Engineer: The target is a fasciclin-like arabinogalactan protein from Wolffia australiana, possibly just one domain: MASSRIYALLALLLLAEAAALHAKTTPNLVSILTRRKKYGTLLKLLKTTNLVTAVEDQLKNNPDGITLFAPTDAAFGKLPPGALANLTLAQATYILQLHALPEFYSFGNLRKVKKPIETFAEGSSLKVTLSRKKVFISSGPVTTPLKKSLYKKFPLSLFTIGDVLIPNVK

The starting design is a 66-residue minibinder: QEMSAEDLEDAAEDAEDDIVAAAVAGGNLALLMLLFEDEPEEIAQQRIRQYMNQREYWSRWVNGEQ

Co-folded model of the target and the binder:
Amino acid sequence: MASSRIYALLALLLLAEAAALHAKTTPNLVSILTRRKKYGTLLKLLKTTNLVTAVEDQLKNNPDGITLFAPTDAAFGKLPPGALANLTLAQATYILQLHALPEFYSFGNLRKVKKPIETFAEGSSLKVTLSRKKVFISSGPVTTPLKKSLYKKFPLSLFTIGDVLIPNVK
Amino acid sequence: QEMSAEDLEDAAEDAEDDIVAAAVAGGNLALLMLLFEDEPEEIAQQRIRQYMNQREYWSRWVNGEQ
């Protein structure tokens, strides 16, 4: 049988391999959204809030990965006129954080969720409901079906949605 | 321009979202009910309610953080 030194060396080698794999598979969120041409409003908000950096840090430094729900420009168009123009930076940051889960969820993973999932928006969770062929996510005031997956390779899961999530406060 | 079947489905999804947005802007309950008729009744009712009350929900959140 192997000695404790051999097991410790194997554990260090496995940790080094895991770290190298994470670096090799870090996806570029801005490139993915830019190619699709339907996420201009989201990209502007991500850049204005500097949340692109936070997403990249999560992808590089956290083995849990990240799940993002990307509203289309049409989804933002459903909001009241002038809705985004009056947001403070803190409000814009919070809204975007509501669209991000601190770990990787595939479509299949989400179909099995039983309890609300905490988001990066402190105090806000998303409820997952499975109905026939569709997965619905809910922030409370907003329930929307998941649309297509834009990216589905660990550590990033990126889904499109047709509605902007709104926090359930006050 | 030549469009693939996938491009046509994407364009149809975008058009449907635009129609929903127009129905919301006009407060057109009948159109919203038609657009969501294929969803389970409980979910369709919830989504119609969210669209009919969207301005109030947004305002409560924005002003409540003040």

How does it sit?

Analyst: All structures and binding effects here are computed, not measured. The binder's first helix sets D10, D14 and D17 against target lysines K38, K78, K147 and K148. Its third helix runs past target F136, T143 and D163, then lays W58 and W61 on a hydrophobic patch around target L87 and I95.

Engineer: What does E39L/R47A do?

Analyst: E39, in a loop, rests on target F136. R47, in the third helix, touches target P145, hydrogen-bonds to T143's backbone and pairs with D163. Predicted binding is weaker. Neither replacement keeps a steady contact, and the binder shifts, losing other contacts with F136 and T143. Either mutation could be responsible.

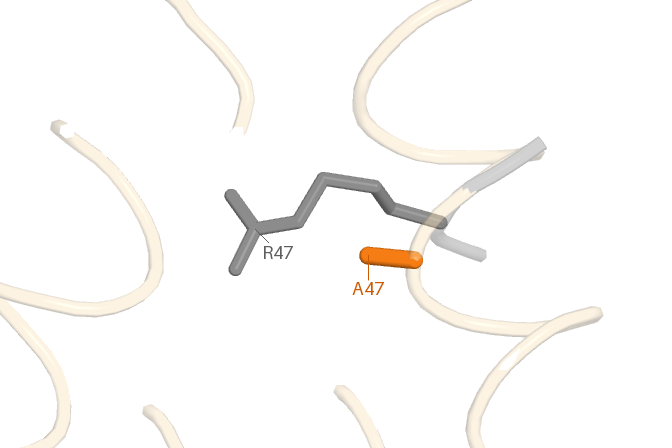
R47A, with the old binder overlaid on the new pose and no target residue near enough to draw; close-ups show old side chains gray, new ones orange and target residues blue. In every panel, a dashed line is a polar contact in that particular model; only those that persist from model to model count as bonds in the text.

Engineer: And E39D/I43L?

Analyst: I43, in the third helix, shares target F136 with E39. The modelled interaction gets much weaker, with no reliable placement of the binder. Both swaps are conservative, so the fit around that ring may depend on precise length and branching.

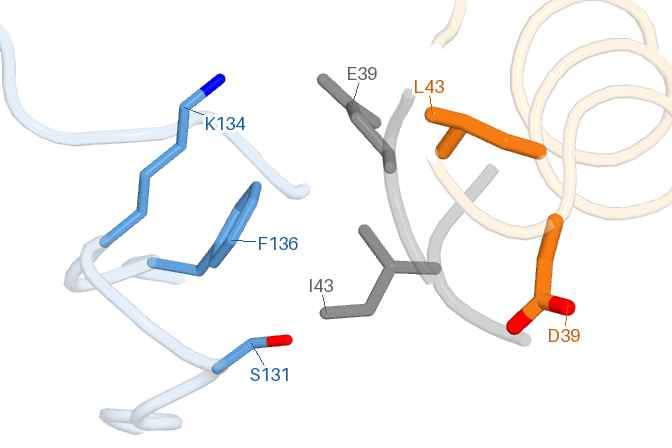
E39D/I43L overlaid on the earlier pose, beside target S131, K134 and F136.

Engineer: How about Q46F/G64P?

Analyst: Both are in the third helix, where Q46 hydrogen-bonds to target T143 and G64 has no lasting contact. The pair is predicted to be harmless but no improvement. F46 lies against T143, so packing may substitute for the hydrogen bond. P64 stays clear of the target.

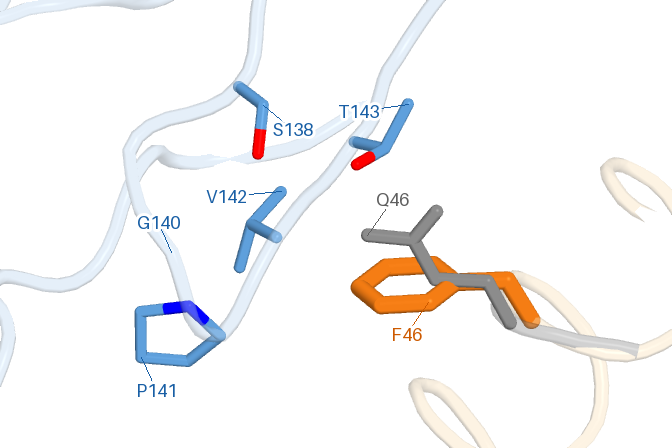
Q46F near target S138, P141, V142 and T143.

Engineer: What happens with P40V/R55Q?

Analyst: P40, in the loop, grazes target S131, and R55, in the third helix, leans on target P80. Computed binding hardly moves. V40 remains peripheral and Q55 still meets P80, suggesting that this contact needs no positive charge.

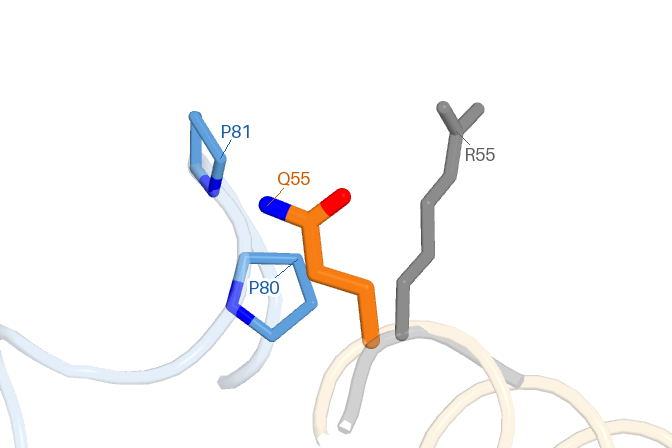
R55Q beside target P80 and P81.

Engineer: And R47T/Y51N?

Analyst: R47 forms a salt bridge with target D163, while Y51, a turn along, packs against it and hydrogen-bonds to it. This mutant is far less likely to bind, by the model. No convincing arrangement emerges, probably because the shorter side chains cannot reach D163 and its neighbors.

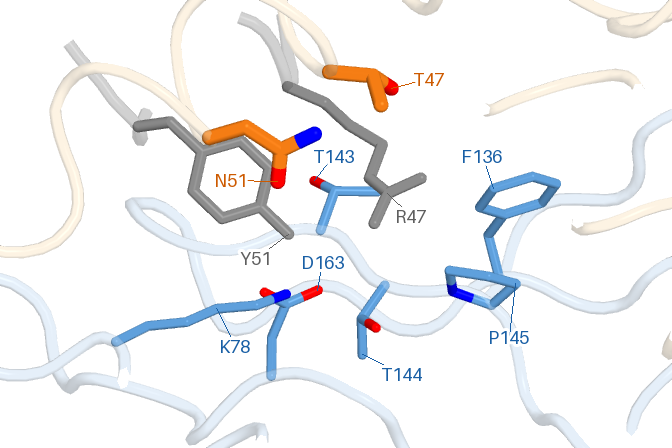
R47T/Y51N with target K78, T143, P145 and D163.

Engineer: What about E13K/V62L?

Analyst: E13, in the first helix, brushes target K147 and K148. V62, late in the third, hydrogen-bonds through its backbone to target Q91. Predicted binding is about the same. K13 scarcely reaches K147, which may excuse the charge reversal, and leucine offers Q91 the same backbone.

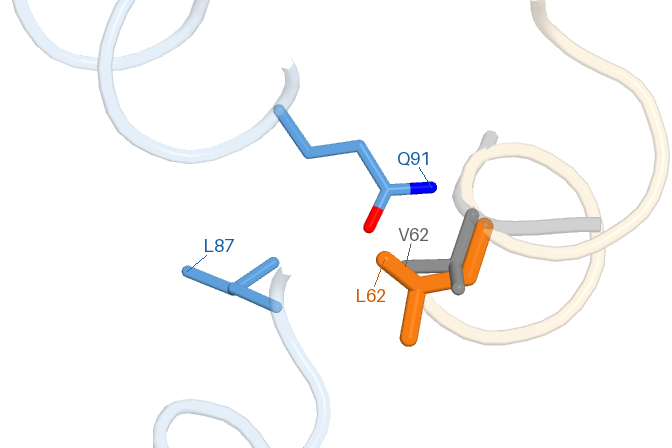
V62L near target L87 and Q91.

Engineer: What comes of V20I/V24M?

Analyst: Both lie in the first helix, V20 against target K78 and V24 without a steady partner. The modelled interaction gets stronger, and this becomes the baseline. I20 and M24 both pack against K78, and binder E13 settles onto target K147. Lysine has a long hydrocarbon stem, which the larger side chains probably cover better.

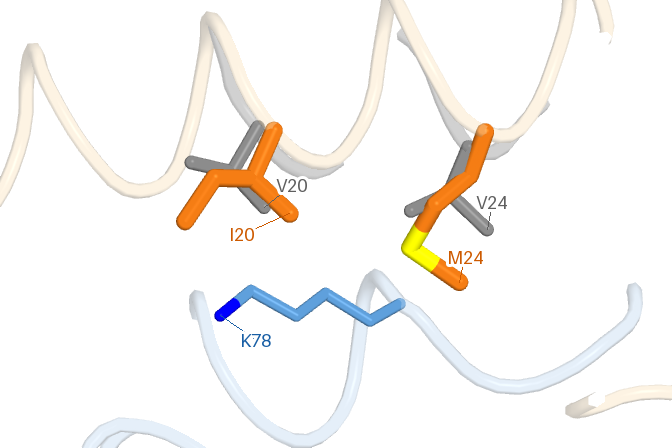
V20I/V24M around target K78.

Engineer: From there, D10E/Q46R?

Analyst: D10 touches target K38 and pairs with K148, while Q46 hydrogen-bonds to target T143. Computed binding goes up, so both mutations are kept. E10 forms salt bridges with both lysines, plausibly thanks to its extra length, and R46 rests on T143. Their separate contributions are unknown.

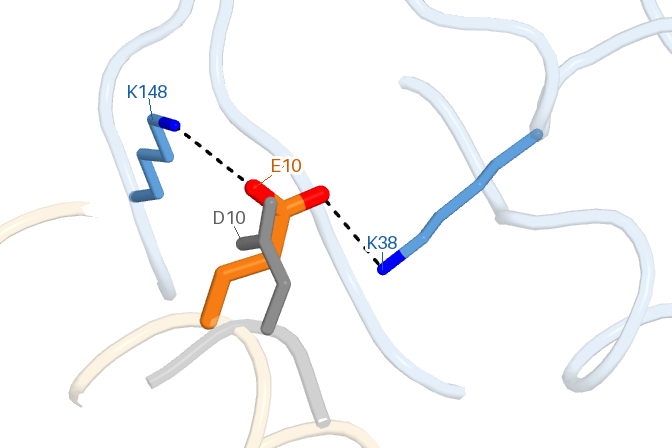
D10E with target K38 and K148.

Engineer: And E13D/I20L?

Analyst: In this baseline, E13 packs against target K147 and has a backbone hydrogen bond there, while I20 covers target K78. Predicted binding is much weaker. Both replacements only skim their lysines. Aspartate is shorter and leucine branches farther out, so either could spoil the fit.

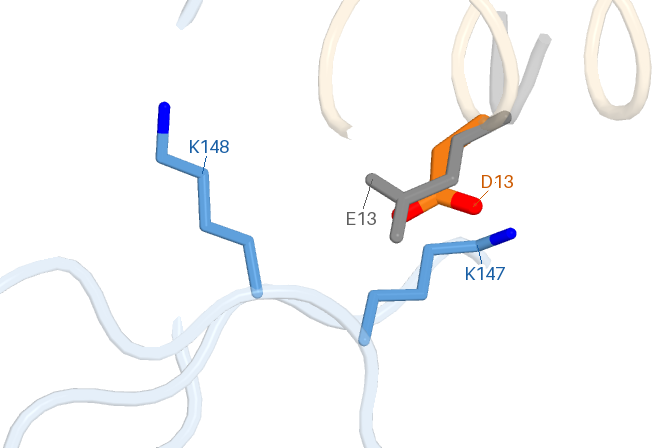
E13D near target K147 and K148.

Engineer: What does A21I/Y57I do?

Analyst: A21, in the first helix, now only grazes target K78. Y57, in the third, rests on target P141. The mutant is more likely to bind, by the model, and becomes the baseline. I21 packs against K78, I57 touches target P141 and I166, and binder W61 also reaches I166. Closer nonpolar packing at either site could explain it.

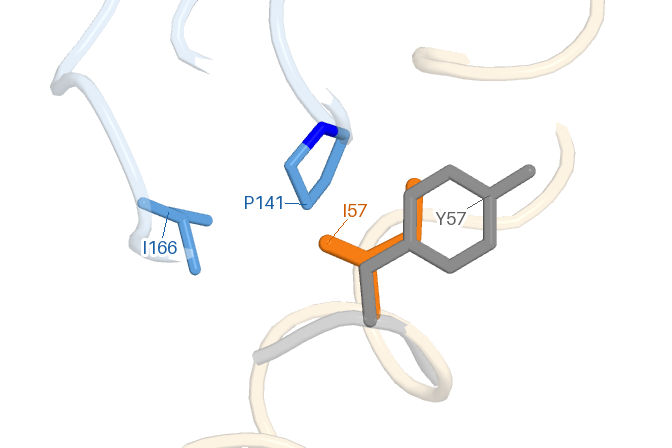
Y57I beside target P141 and I166.

Engineer: How does V62T/Q66H fare?

Analyst: V62 has its backbone bond to target Q91, which the terminal Q66 just brushes. The modelled interaction is essentially unchanged, so the baseline stays. T62 keeps the bond and H66 has no steady contact. Side-chain identity seems to matter little at this end.

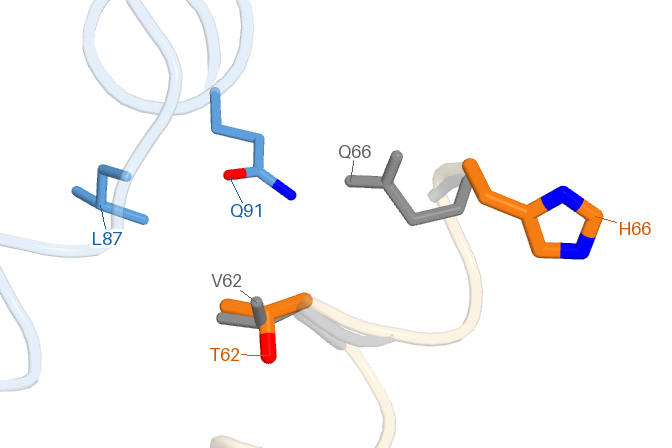
V62T/Q66H near target L87 and Q91.

Engineer: And E13D/R55P?

Analyst: E13 lies against target K147, and R55 against target P80. Computed binding holds about level. D13 keeps its contact, while P55 largely lets go of P80. Tolerance of D13 here points toward I20L as the earlier problem, although the baseline has changed since.

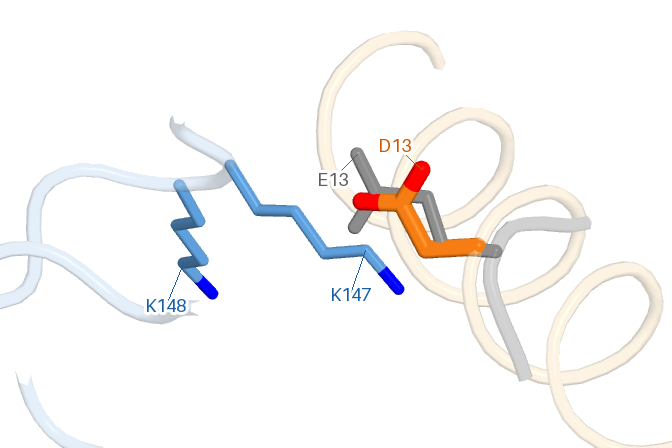
E13D alongside target K147 and K148.

Engineer: What about M24Q/E39L?

Analyst: M24 covers target K78, and E39 sits on target F136. The pair is predicted to be very harmful. The binder shifts, with Q24 hydrogen-bonding to the backbone of target L79 and P80, and binder D17 losing its salt bridge to K78. L39 again leaves F136, so both mutations are suspects. New hydrogen bonds apparently cannot make up for the lost contacts.

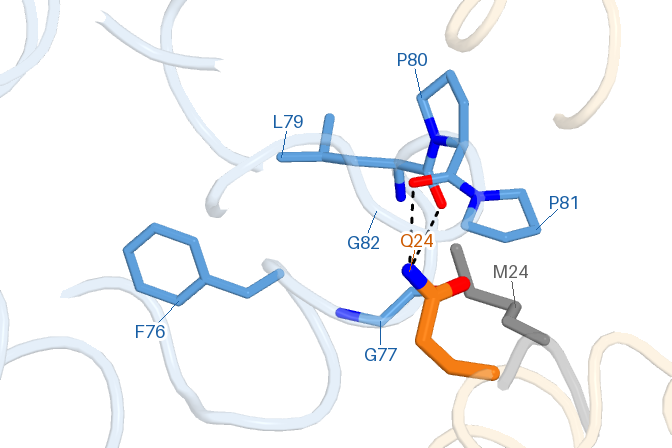
M24Q, with the old binder overlaid on the new pose, near target G77, L79 and P80.

Engineer: And E10D/E13Y?

Analyst: E10 bridges target K38 and K148, and E13 touches K147. Predicted binding stays much the same. D10 keeps only K148, but Y13 packs against K147 and hydrogen-bonds to its backbone, and binder E6 pairs with target R36. Gains may offset the loss, or the K38 bridge may matter little.

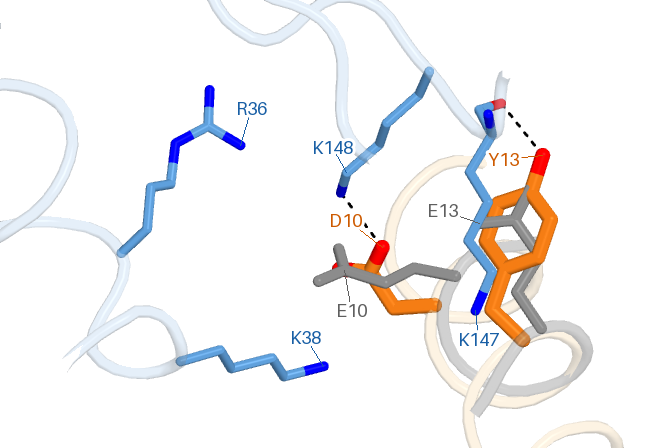
E10D/E13Y among target R36, K38, K147 and K148.

Engineer: What happens with Y51R/I57F?

Analyst: Y51 holds target D163, and I57 sits against target P141 and I166. Computed binding goes down sharply, and the model finds no dependable pose. Arginine could in principle pair with aspartate, but may lack tyrosine's fit. Since position 57 previously accommodated an aromatic ring, I suspect Y51R more, without proof.

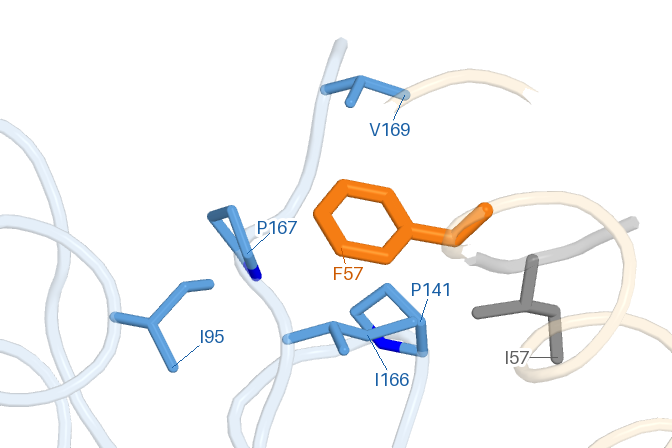
I57F with target I95, P141, I166, P167 and V169.

Engineer: And Q50I/W61Y?

Analyst: Q50, in the third helix, touches target V142 and hydrogen-bonds to T143's backbone. W61 spreads across the hydrophobic patch. The modelled interaction gets weaker. I50 packs against target P141, V142 and T143 but cannot make that bond. Y61 gains a hydrogen bond to Q91's backbone yet loses L87 and V169. The missing bond, the smaller ring or both could be the cause.

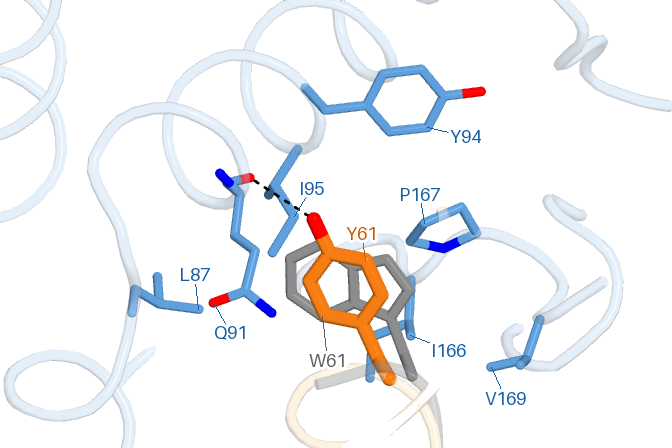
W61Y among target L87, Q91, I95, I166, P167 and V169.

Engineer: Which design comes out best overall?

Analyst: The one carrying D10E/V20I/A21I/V24M/Q46R/Y57I, whose predicted binding is far stronger than at the start, with a confidently modelled interface: QEMSAEDLEEAAEDAEDDIIIAAMAGGNLALLMLLFEDEPEEIAQRRIRQYMNQREIWSRWVNGEQ

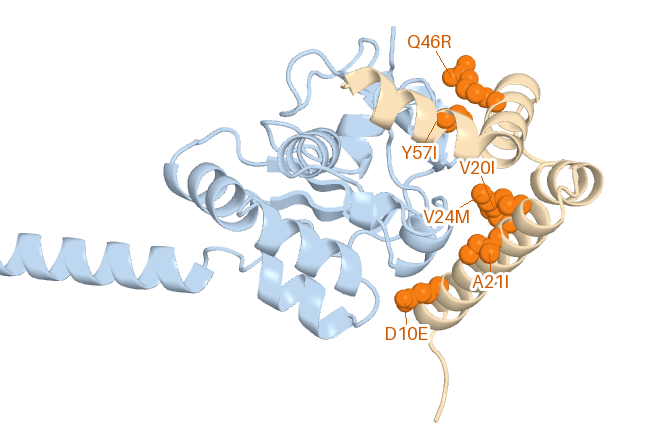
The final complex, with the target pale blue, the binder pale orange and side chains that differ from the start as orange spheres.

Engineer: So what does this target want from a binder?

Analyst: The predictions favor a first helix with acids at 6, 10, 14 and 17 facing the target's lysines, followed by nonpolar I20, I21 and M24 around target K78. They favor keeping binder E39 and I43 on target F136, the long R47 along T143 and P145, Q50 bonded to T143's backbone and Y51 on D163. Binder I57 and the broad rings of W58 and W61 cover the hydrophobic patch. Binder positions 13, 46, 55 and 62 look permissive.

Mutations came in pairs, so individual blame is uncertain. Still, the predictions argue against shortening R47, replacing Y51 or E39, or shrinking W61, and against leucine at 20 or 43, glutamine at 24 and isoleucine at 50.